# Side-chain changes in a minibinder against a STAS domain-containing protein

The target is a STAS domain-containing protein from Bacillaceae.

Target sequence: MNGIEKFAIFLIRNAESISKEIVEYNLGKLEIELPGEMIEKSITTNREFLEFVGNSLNSADEAVTEMFLQWHKKHLEKSQAESRQFSFEDISSLLKPYAETKLQLINMLAKTSIKQGLSAEEVIFVNNRTNYLLDLSITQSILERERLANETNVKNQKVITELSSPIVPIQNGIAVLPFIGEFDLHRSEHIMDRVLPRISNLKIQCLIIDFSGLVTIDNEVAGRIFHIHKALALLGVHTIFTGIRPDLATSIIAAGIDFTALETFGTVQQAILSMSLHSQRQLHMS

Starting binder: SRRERRARLASRALRYIAKIATSGLGYAINNFLNFFFSDEVRDEDERRFLMDLFRRVSDEWLRNR

Computed backbone of the complex, before any changes:
């Protein structure tokens, strides 16, 4: 039986006692008395990891990686899915002990493997395997937090988009679409996919698009407005634009869009009044 | 009471903190964060309390190495 095989057996047999030494050393740095149950759970955590390391020593790196990620995932407690943003300072605080805890474990394993008669090459192998697994563990934990934060951001953007794109009917065939907040690519896609079909189903013939609540203007907003205008025109829907501030008007002109071709008013009330006056004049002209 | 509730929160948080301080295993951090953002922690005042607790423990840990 080679040195690595003997050390694997030694490590598994002695995982509990080695784990007690690790836990007692690290807890001795905390001037906090902990209940025995918490100490025993910390010992169990380290024992299970050392047993995994021992069982892994005769396996190839690729196989160990897959086994460890599965083993690691089993120890994750289930999330209720609302991951909130952290400051970098909060994340730094959680990671501060990592390097010291890792170094202490690696040094202890190196000393133990030397005492068990492993060659220099065998000590390096054991330490490299253990370093790799600890680094993989922390890396997977950071990636999991990043994944959860991204899912939360996507959900929040979807809710904001849906709340920010209501169609408000005001008269037969006339509605208002107010824009509040940002007008980004996701909002443009939402309008095309969800709002335009509702305009058809509600038999809306005139849509007032109100920009008075728009917070940010970027160089792509004008293009998105023009795209929505063209789509509505293809559906036979007349569009009126309201609440266009000077910075948005400048952006439209800079994009090469003929601003004079757009029917505009300062406010929704002005647009409605204009339509009432046109209706009265049409009846009068009979 | 508020003091009793904070004592219970601190006790529950210390379970995760002890594992973070003793193992070097990343899932211990994730399990603390899953608790930290769970419904068991009611509001931002309680989150601030728990993070202040962790910072004090972490500072003492690093001071004593």
């Amino acid at each position: 039986m080679n040195g690595i095989e003997k050390f694997a057996i030694f490590l598994i047999r002695n995982a509990e006692s080695i784990s007690k030494e690790i836990v007692e050393y690290n807890l001795g740095k905390l001037e906090i008395e902990l209940p025995g149950e918490m100490i025993e759970k910390s010992i169990t955590t380290n024992r299970e990891f050392l047993e995994f390391v021992g069982n892994s020593l005769n396996s190839a790196d690729e196989a160990v990686t897959e086994m460890f990620l599965q083993w690691h995932k089993k120890h994750l407690e289930k999330s209720q899915a609302e991951s909130r943003q952290f400051s970098f300072e909060d994340i730094s605080s959680l990671l501060k002990p990592y390097a010291e805890t890792k170094l202490q474990l690696i040094n202890m394993l190196a000393k133990t493997s030397i005492k068990q008669g492993l060659s220099a090459e065998e000590v390096i192998f054991v330490n490299n395997r253990t370093n790799y697994l600890l680094d993989l563990s922390i890396t997977q934990s950071i990636l999991e937090r990043e994944r959860l934060a991204n899912e939360t951001n996507v959900k929040n953007q979807k809710v904001i988009t849906e709340l920010s794109s209501p169609i408000v009917p005001i008269q037969n065939g006339i509605a208002v679409l107010p824009f509040i907040g940002e007008f980004d690519l996701h909002r443009s896609e939402h309008i095309m996919d969800r709002v335009l079909p509702r305009i058809s189903n509600l038999k809306i013939q005139c849509l007032i698009i109100d920009f008075s609540g728009l917070v940010t203007i970027d160089n792509e907003v004008a293009g998105r407005i023009f795209h929505i205008h063209k789509a509505l025109a293809l559906l036979g829907v007349h569009t009126i634009f309201t609440g266009i501030r000077p910075d948005l008007a400048t952006s439209i002109i800079a994009a090469g869009i003929d601003f004079t071709a757009l029917e505009t008013f300062g406010t929704v009330q002005q647009a409605i009044l204009s339509m009432s006056l046109h209706s009265q004049r049409q009846l009068h002209m009979s | 009471s508020r003091r009793e509730r904070r004592a219970r929160l601190a006790s529950r948080a210390l379970r995760y903190i002890a594992k973070i301080a003793t193992s070097g295993l990343g899932y211990a951090i994730n399990n603390f964060l899953n608790f930290f953002f769970s419904d068991e922690v009611r509001d931002e005042d309680e989150r601030r309390f728990l993070m202040d607790l962790f910072r004090r423990v972490s500072d003492e840990w690093l001071r004593n190495r």

None of these binders has been made or tested, so all structures and binding effects are computed predictions.

## Trial 1: R65V

With the starting binder as the template, R65V is predicted to be harmless. R65, the binder's last residue, forms a salt bridge with target E100. Valine gives that up but still touches E100 and also meets target K29, which suggests the charge pair adds little. The template keeps R65.

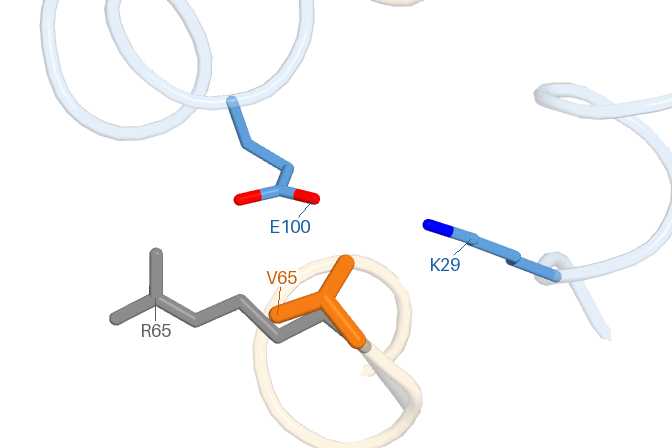
R65V near target K29 and E100, with the old side chain gray, the new one orange and target residues blue. Only one of the repeated predictions is pictured each time, with dashes for its possible hydrogen bonds; the text counts only contacts that most of the models share.

## Trial 2: L33D

L33D, in binder helix 2, is predicted to be very harmful. Leucine rests against target F86, L94 and R145, whereas the aspartate variant cannot be placed reliably on the target. Burying a charge beside two hydrophobic residues probably costs more than the nearby arginine could repay. L33 stays.

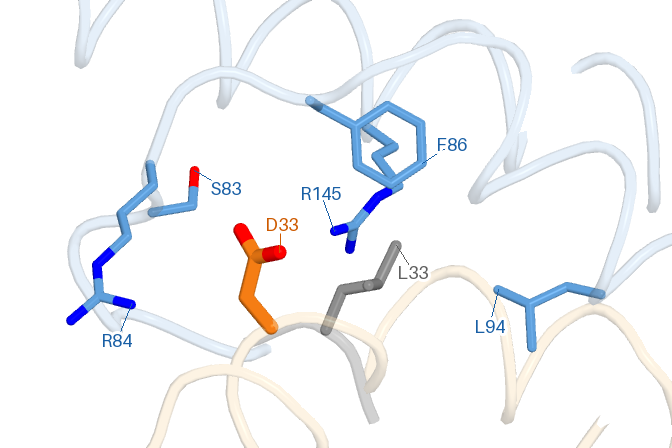
L33D beside target F86, L94 and R145.

## Trial 3: Y27A

The prediction for Y27A is harmful. Early in helix 2, the tyrosine lies against target W71, H72, H75 and L76, with backbone hydrogen bonds to H72 and S141. The alanine variant has no dependable binding geometry, likely because a methyl group cannot cover the same surface as the ring. The change is dropped.

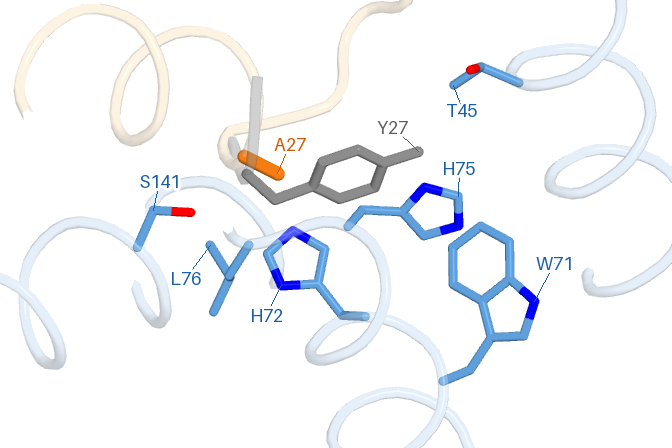
Y27A among target W71, H72, H75 and L76.

## Trial 4: G26L, N30T and S58E

Together, G26L, N30T and S58E are predicted to be very harmful. In helix 2, G26 makes backbone hydrogen bonds to target S137 and S141, while N30 touches target L76 and also bonds to S141. S58, in helix 3, only grazes the target. The variant's placement is uncertain. Disruption around S141 is plausible, but no single change can be blamed, and none is kept.

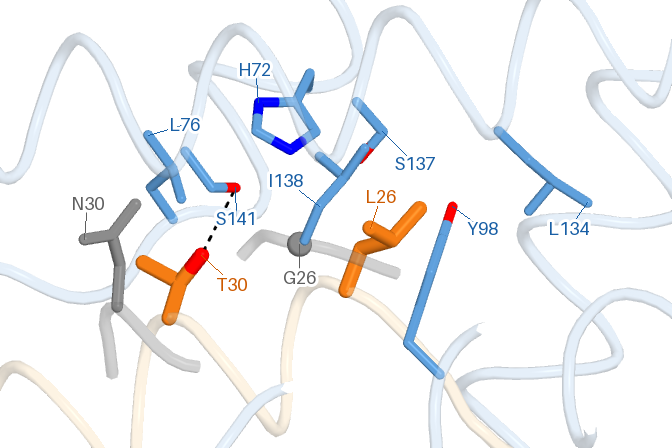
G26L and N30T near target L76, S137 and S141.

## Trial 5: F37Y

F37Y is predicted to be very harmful. The helix 2 phenylalanine contacts target R84 and F86, and with tyrosine no convincing complex emerges. The added hydroxyl may lack room or a hydrogen-bond partner, though the contacts do not explain so large an effect. The template retains F37.

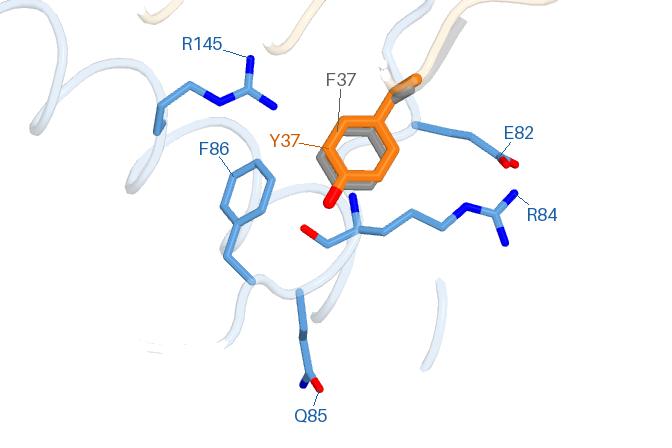
F37Y laid onto the template's pose, near target R84, F86 and R145.

## Trial 6: G26V

On its own, G26V is predicted to be very harmful. Glycine brings the start of helix 2 within hydrogen-bonding distance of target S137 and S141, and the valine variant finds no settled position. There is probably no space for a bulky side chain at such close range, which could also account for trial 4. G26 stays.

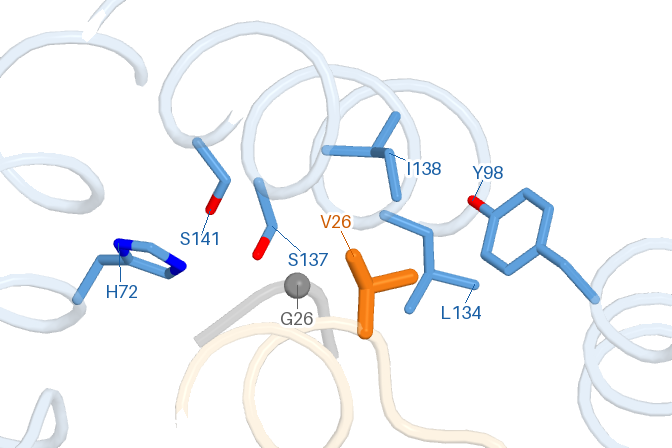
G26V facing target S137, I138 and S141.

## Trial 7: R15E

The helix 1 charge reversal R15E is predicted to be helpful. Arginine puts a positive charge close to target K41, whereas glutamate rests against that lysine and forms a salt bridge. The gain may come from relieving repulsion, adding attraction, or both. This variant becomes the template.

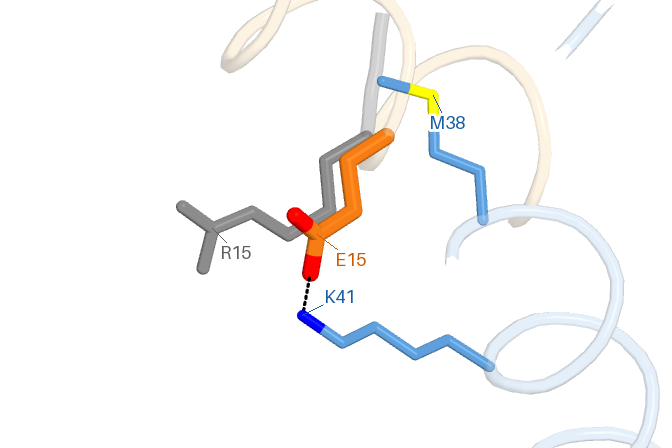
R15E next to target M38 and K41.

## Trial 8: N31Y

A very harmful effect is predicted for N31Y. This helix 2 asparagine hydrogen-bonds to the target backbone at H75 and E77 and nestles against L76 and E77. Tyrosine leaves the binding mode unresolved, presumably because a large ring cannot reproduce the short-range bonds of a small amide. N31 is retained.

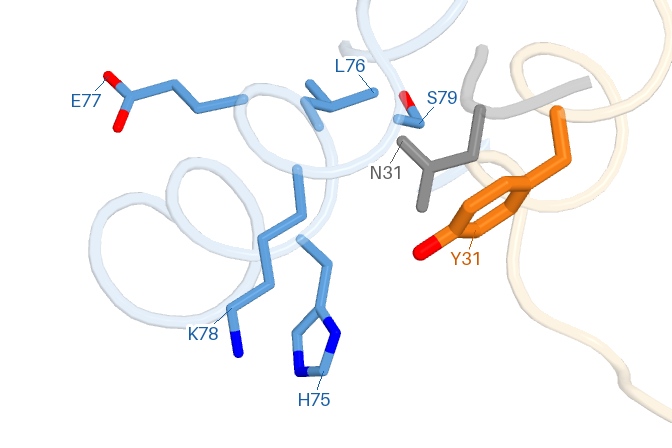
N31Y along target H75, L76 and E77.

## Trial 9: E15H, S23T and F36Y

The combination of E15H, S23T and F36Y is predicted to be harmful. Histidine still touches target K41 but loses the salt bridge. In the loop after binder helix 1, threonine sits more firmly on target T45 and N46 than serine does. In helix 2, F36 has no steady partner, and tyrosine merely brushes target D90. The lost charge pair may contribute, but the effects cannot be separated. The template stands.

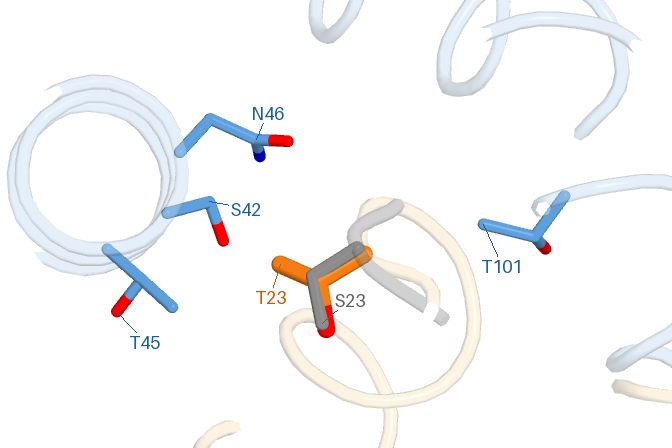
S23T near target S42, T45, N46 and T101.

## Trial 10: L25S

L25S is predicted to be very harmful. From the loop before helix 2, leucine reaches target F49, while the serine variant has no trustworthy pose. The leucine likely acts as a hydrophobic anchor that a small polar group cannot replace. L25 stays.

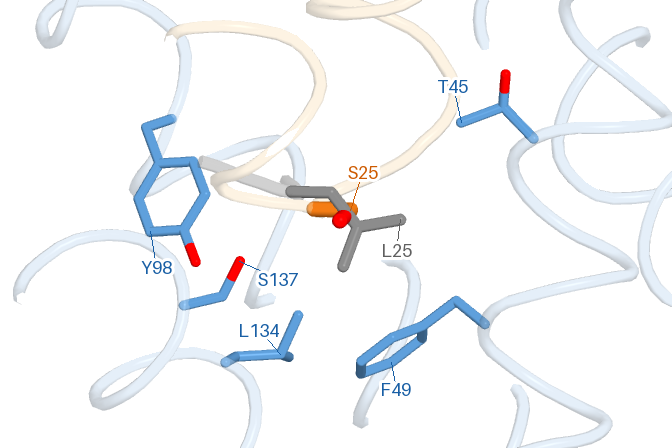
L25S beside target F49, Y98 and L134.

## Trial 11: L33F

Predictions rate L33F as harmless. Leucine and phenylalanine both contact target I91, L94 and R145 here. Set beside L33D, this suggests that the site cares more about hydrophobic character than exact shape. With no clear gain, the template is unchanged.

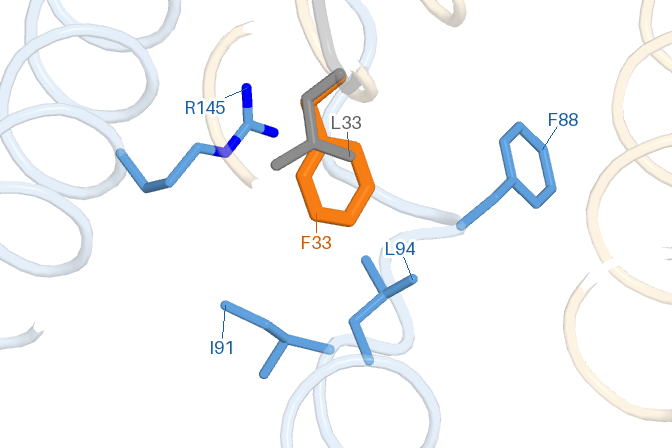
L33F against target I91, L94 and R145.

## Trial 12: E15L, G26H and L62Q

As a set, E15L, G26H and L62Q are predicted to be very harmful. In the template, E15 pairs with target K41, G26 bonds to target S137 and S141, and L62 in helix 3 leans on target K96. The variant cannot be positioned with confidence. Given G26V, crowding by histidine is the leading suspect, although this trial does not isolate it. All three are discarded.

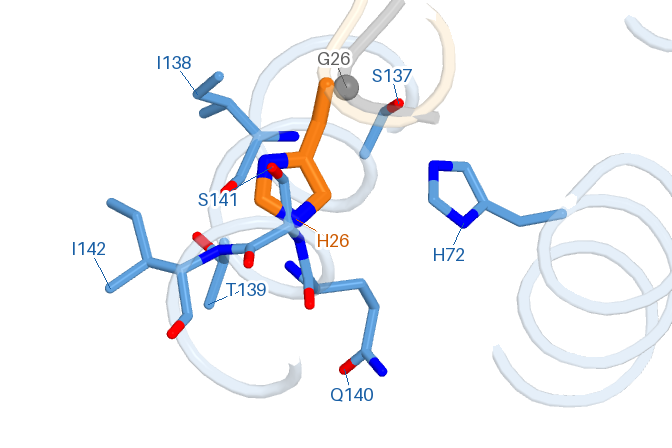
G26H laid onto the template's pose, near target H72, S137 and S141.

## Trial 13: A21L

A21L, late in helix 1, is predicted to be very helpful. Leucine preserves alanine's backbone hydrogen bond to target T101 and adds contact with target P97, probably filling space that alanine leaves empty.

Helix 3 gains contacts too: binder R55 meets target S93, binder E60 bonds to the backbone of target E31, and binder L62 reaches target E100. Binder T22 loses its contact with target N26. Some of the benefit may therefore come from a wider settling of the interface. The template now carries R15E and A21L.

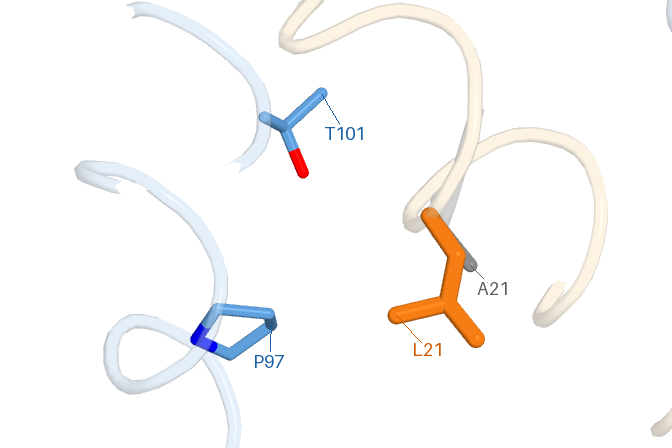
A21L beside target P97 and T101.

## Trial 14: E15A, L33I and N34D

Combining E15A, L33I and N34D is predicted to be harmless. Alanine keeps contact with target M38 but loses K41, and isoleucine touches target F86, L94 and R145 just as leucine does. In helix 2, N34 hydrogen-bonds to target R145 and the E77 backbone, whereas aspartate only skims E77 and S79. Binder F36 also gains contact with target F86.

Either the lost polar bonds matter little or other effects offset them. Alanine at 15 still avoids the original repulsion, which may be why it is tolerated. The template remains as it is.

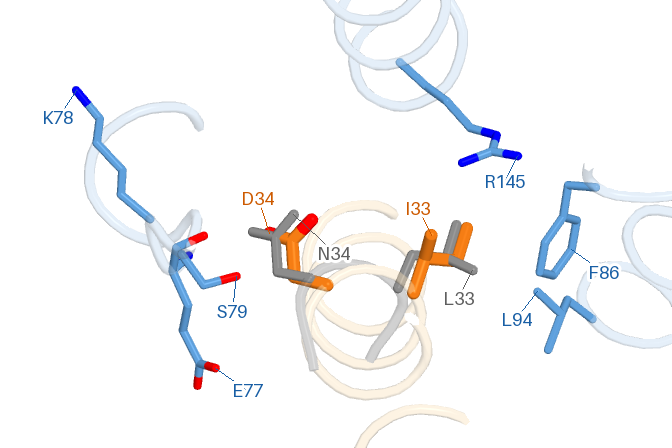
N34D and L33I near target E77, S79, F86, L94 and R145.

## Trial 15: A28V, L33I and F36L

The helix 2 changes A28V, L33I and F36L are jointly predicted to be helpful. Neither A28 nor F36 contacts the target steadily, but valine lightly touches target T45 and leucine settles on target F86. Isoleucine at 33 keeps the same partners as leucine.

Elsewhere, binder F37 gains target E82 and binder M51 gains target F86. Binder L21 loses its backbone bond to target T101, binder N30 its bond to the target S141 backbone, and binder N34 its contact with target S79. Fuller hydrophobic cover of F86 may outweigh these losses, though the credit belongs to the whole set. All three enter the template.

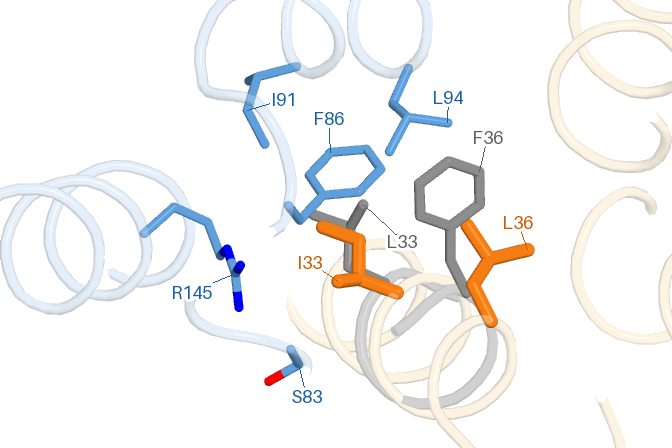
L33I and F36L around target F86, I91, L94 and R145.

## Trial 16: Y27D

Y27D is predicted to be harmful. Of the tyrosine's target neighbors W71, H72, H75 and L76, aspartate retains only H72, and the backbone hydrogen bonds disappear. As with alanine, a short side chain seems unable to stand in for the ring. Y27 stays.

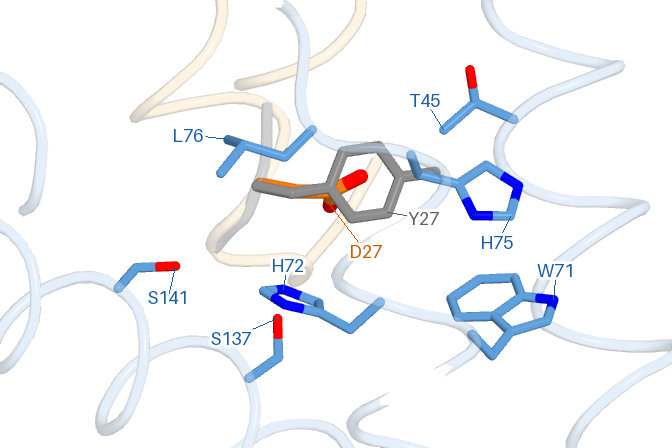
Y27D among target W71, H72, H75, L76 and S141.

## Trial 17: A18T

In helix 1, A18T is predicted to be harmless. Threonine keeps alanine's contact with target L27, adds target L34 and hydrogen-bonds to target S42. These bring no clear advantage, perhaps because the new bond only repays the cost of stripping water from the hydroxyl. The template keeps A18.

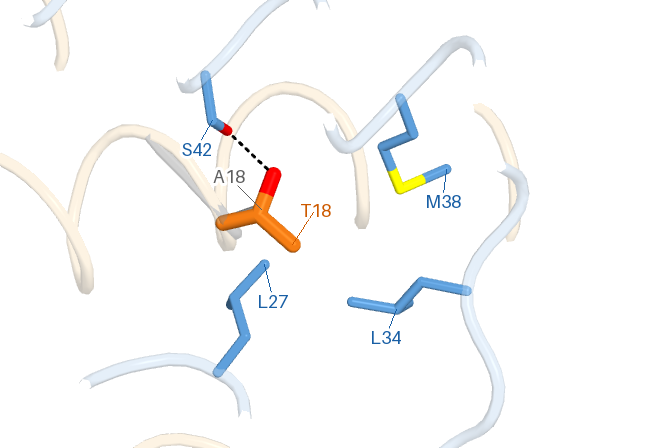
A18T near target L27, L34, M38 and S42.

## The overall best design and what the target wants

The best design is the trial 15 variant, carrying R15E, A21L, A28V, L33I and F36L. It is predicted to be far better than the start, and its interface is modelled with confidence.

Final sequence: SRRERRARLASRALEYIAKILTSGLGYVINNFINFLFSDEVRDEDERRFLMDLFRRVSDEWLRNR

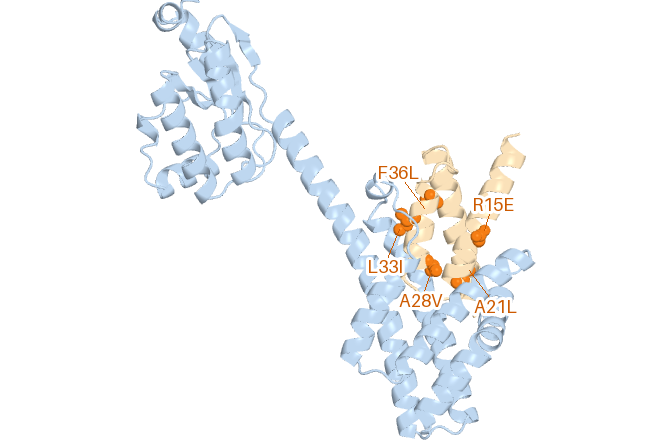
The final complex, with the target pale blue, the binder pale orange and side chains that differ from the start as orange spheres.

The predictions favor an interface built on binder helix 2 and the loop before it. They call for a hydrophobic L25 against target F49, glycine at 26 beside target S137 and S141, and the Y27 ring on the target patch from W71 to L76. They also favor the small amide of binder N31 for bonding to the target backbone.

Around target F86 and L94, nonpolar side chains are preferred: leucine, isoleucine or phenylalanine at binder position 33, and phenylalanine at 37. Binder V28 and L36 are supported only as a group with I33. On helix 1, the predictions favor leucine at 21 to reach target P97, and glutamate over arginine at 15, opposite target K41.

In the binder, they argue against bulk at 26 or 31, short side chains at 27, serine at 25, aspartate at 33 and tyrosine at 37. Positions 18 and 65 look more forgiving, since adding a hydrogen bond at one or removing a salt bridge at the other leaves predicted binding about the same.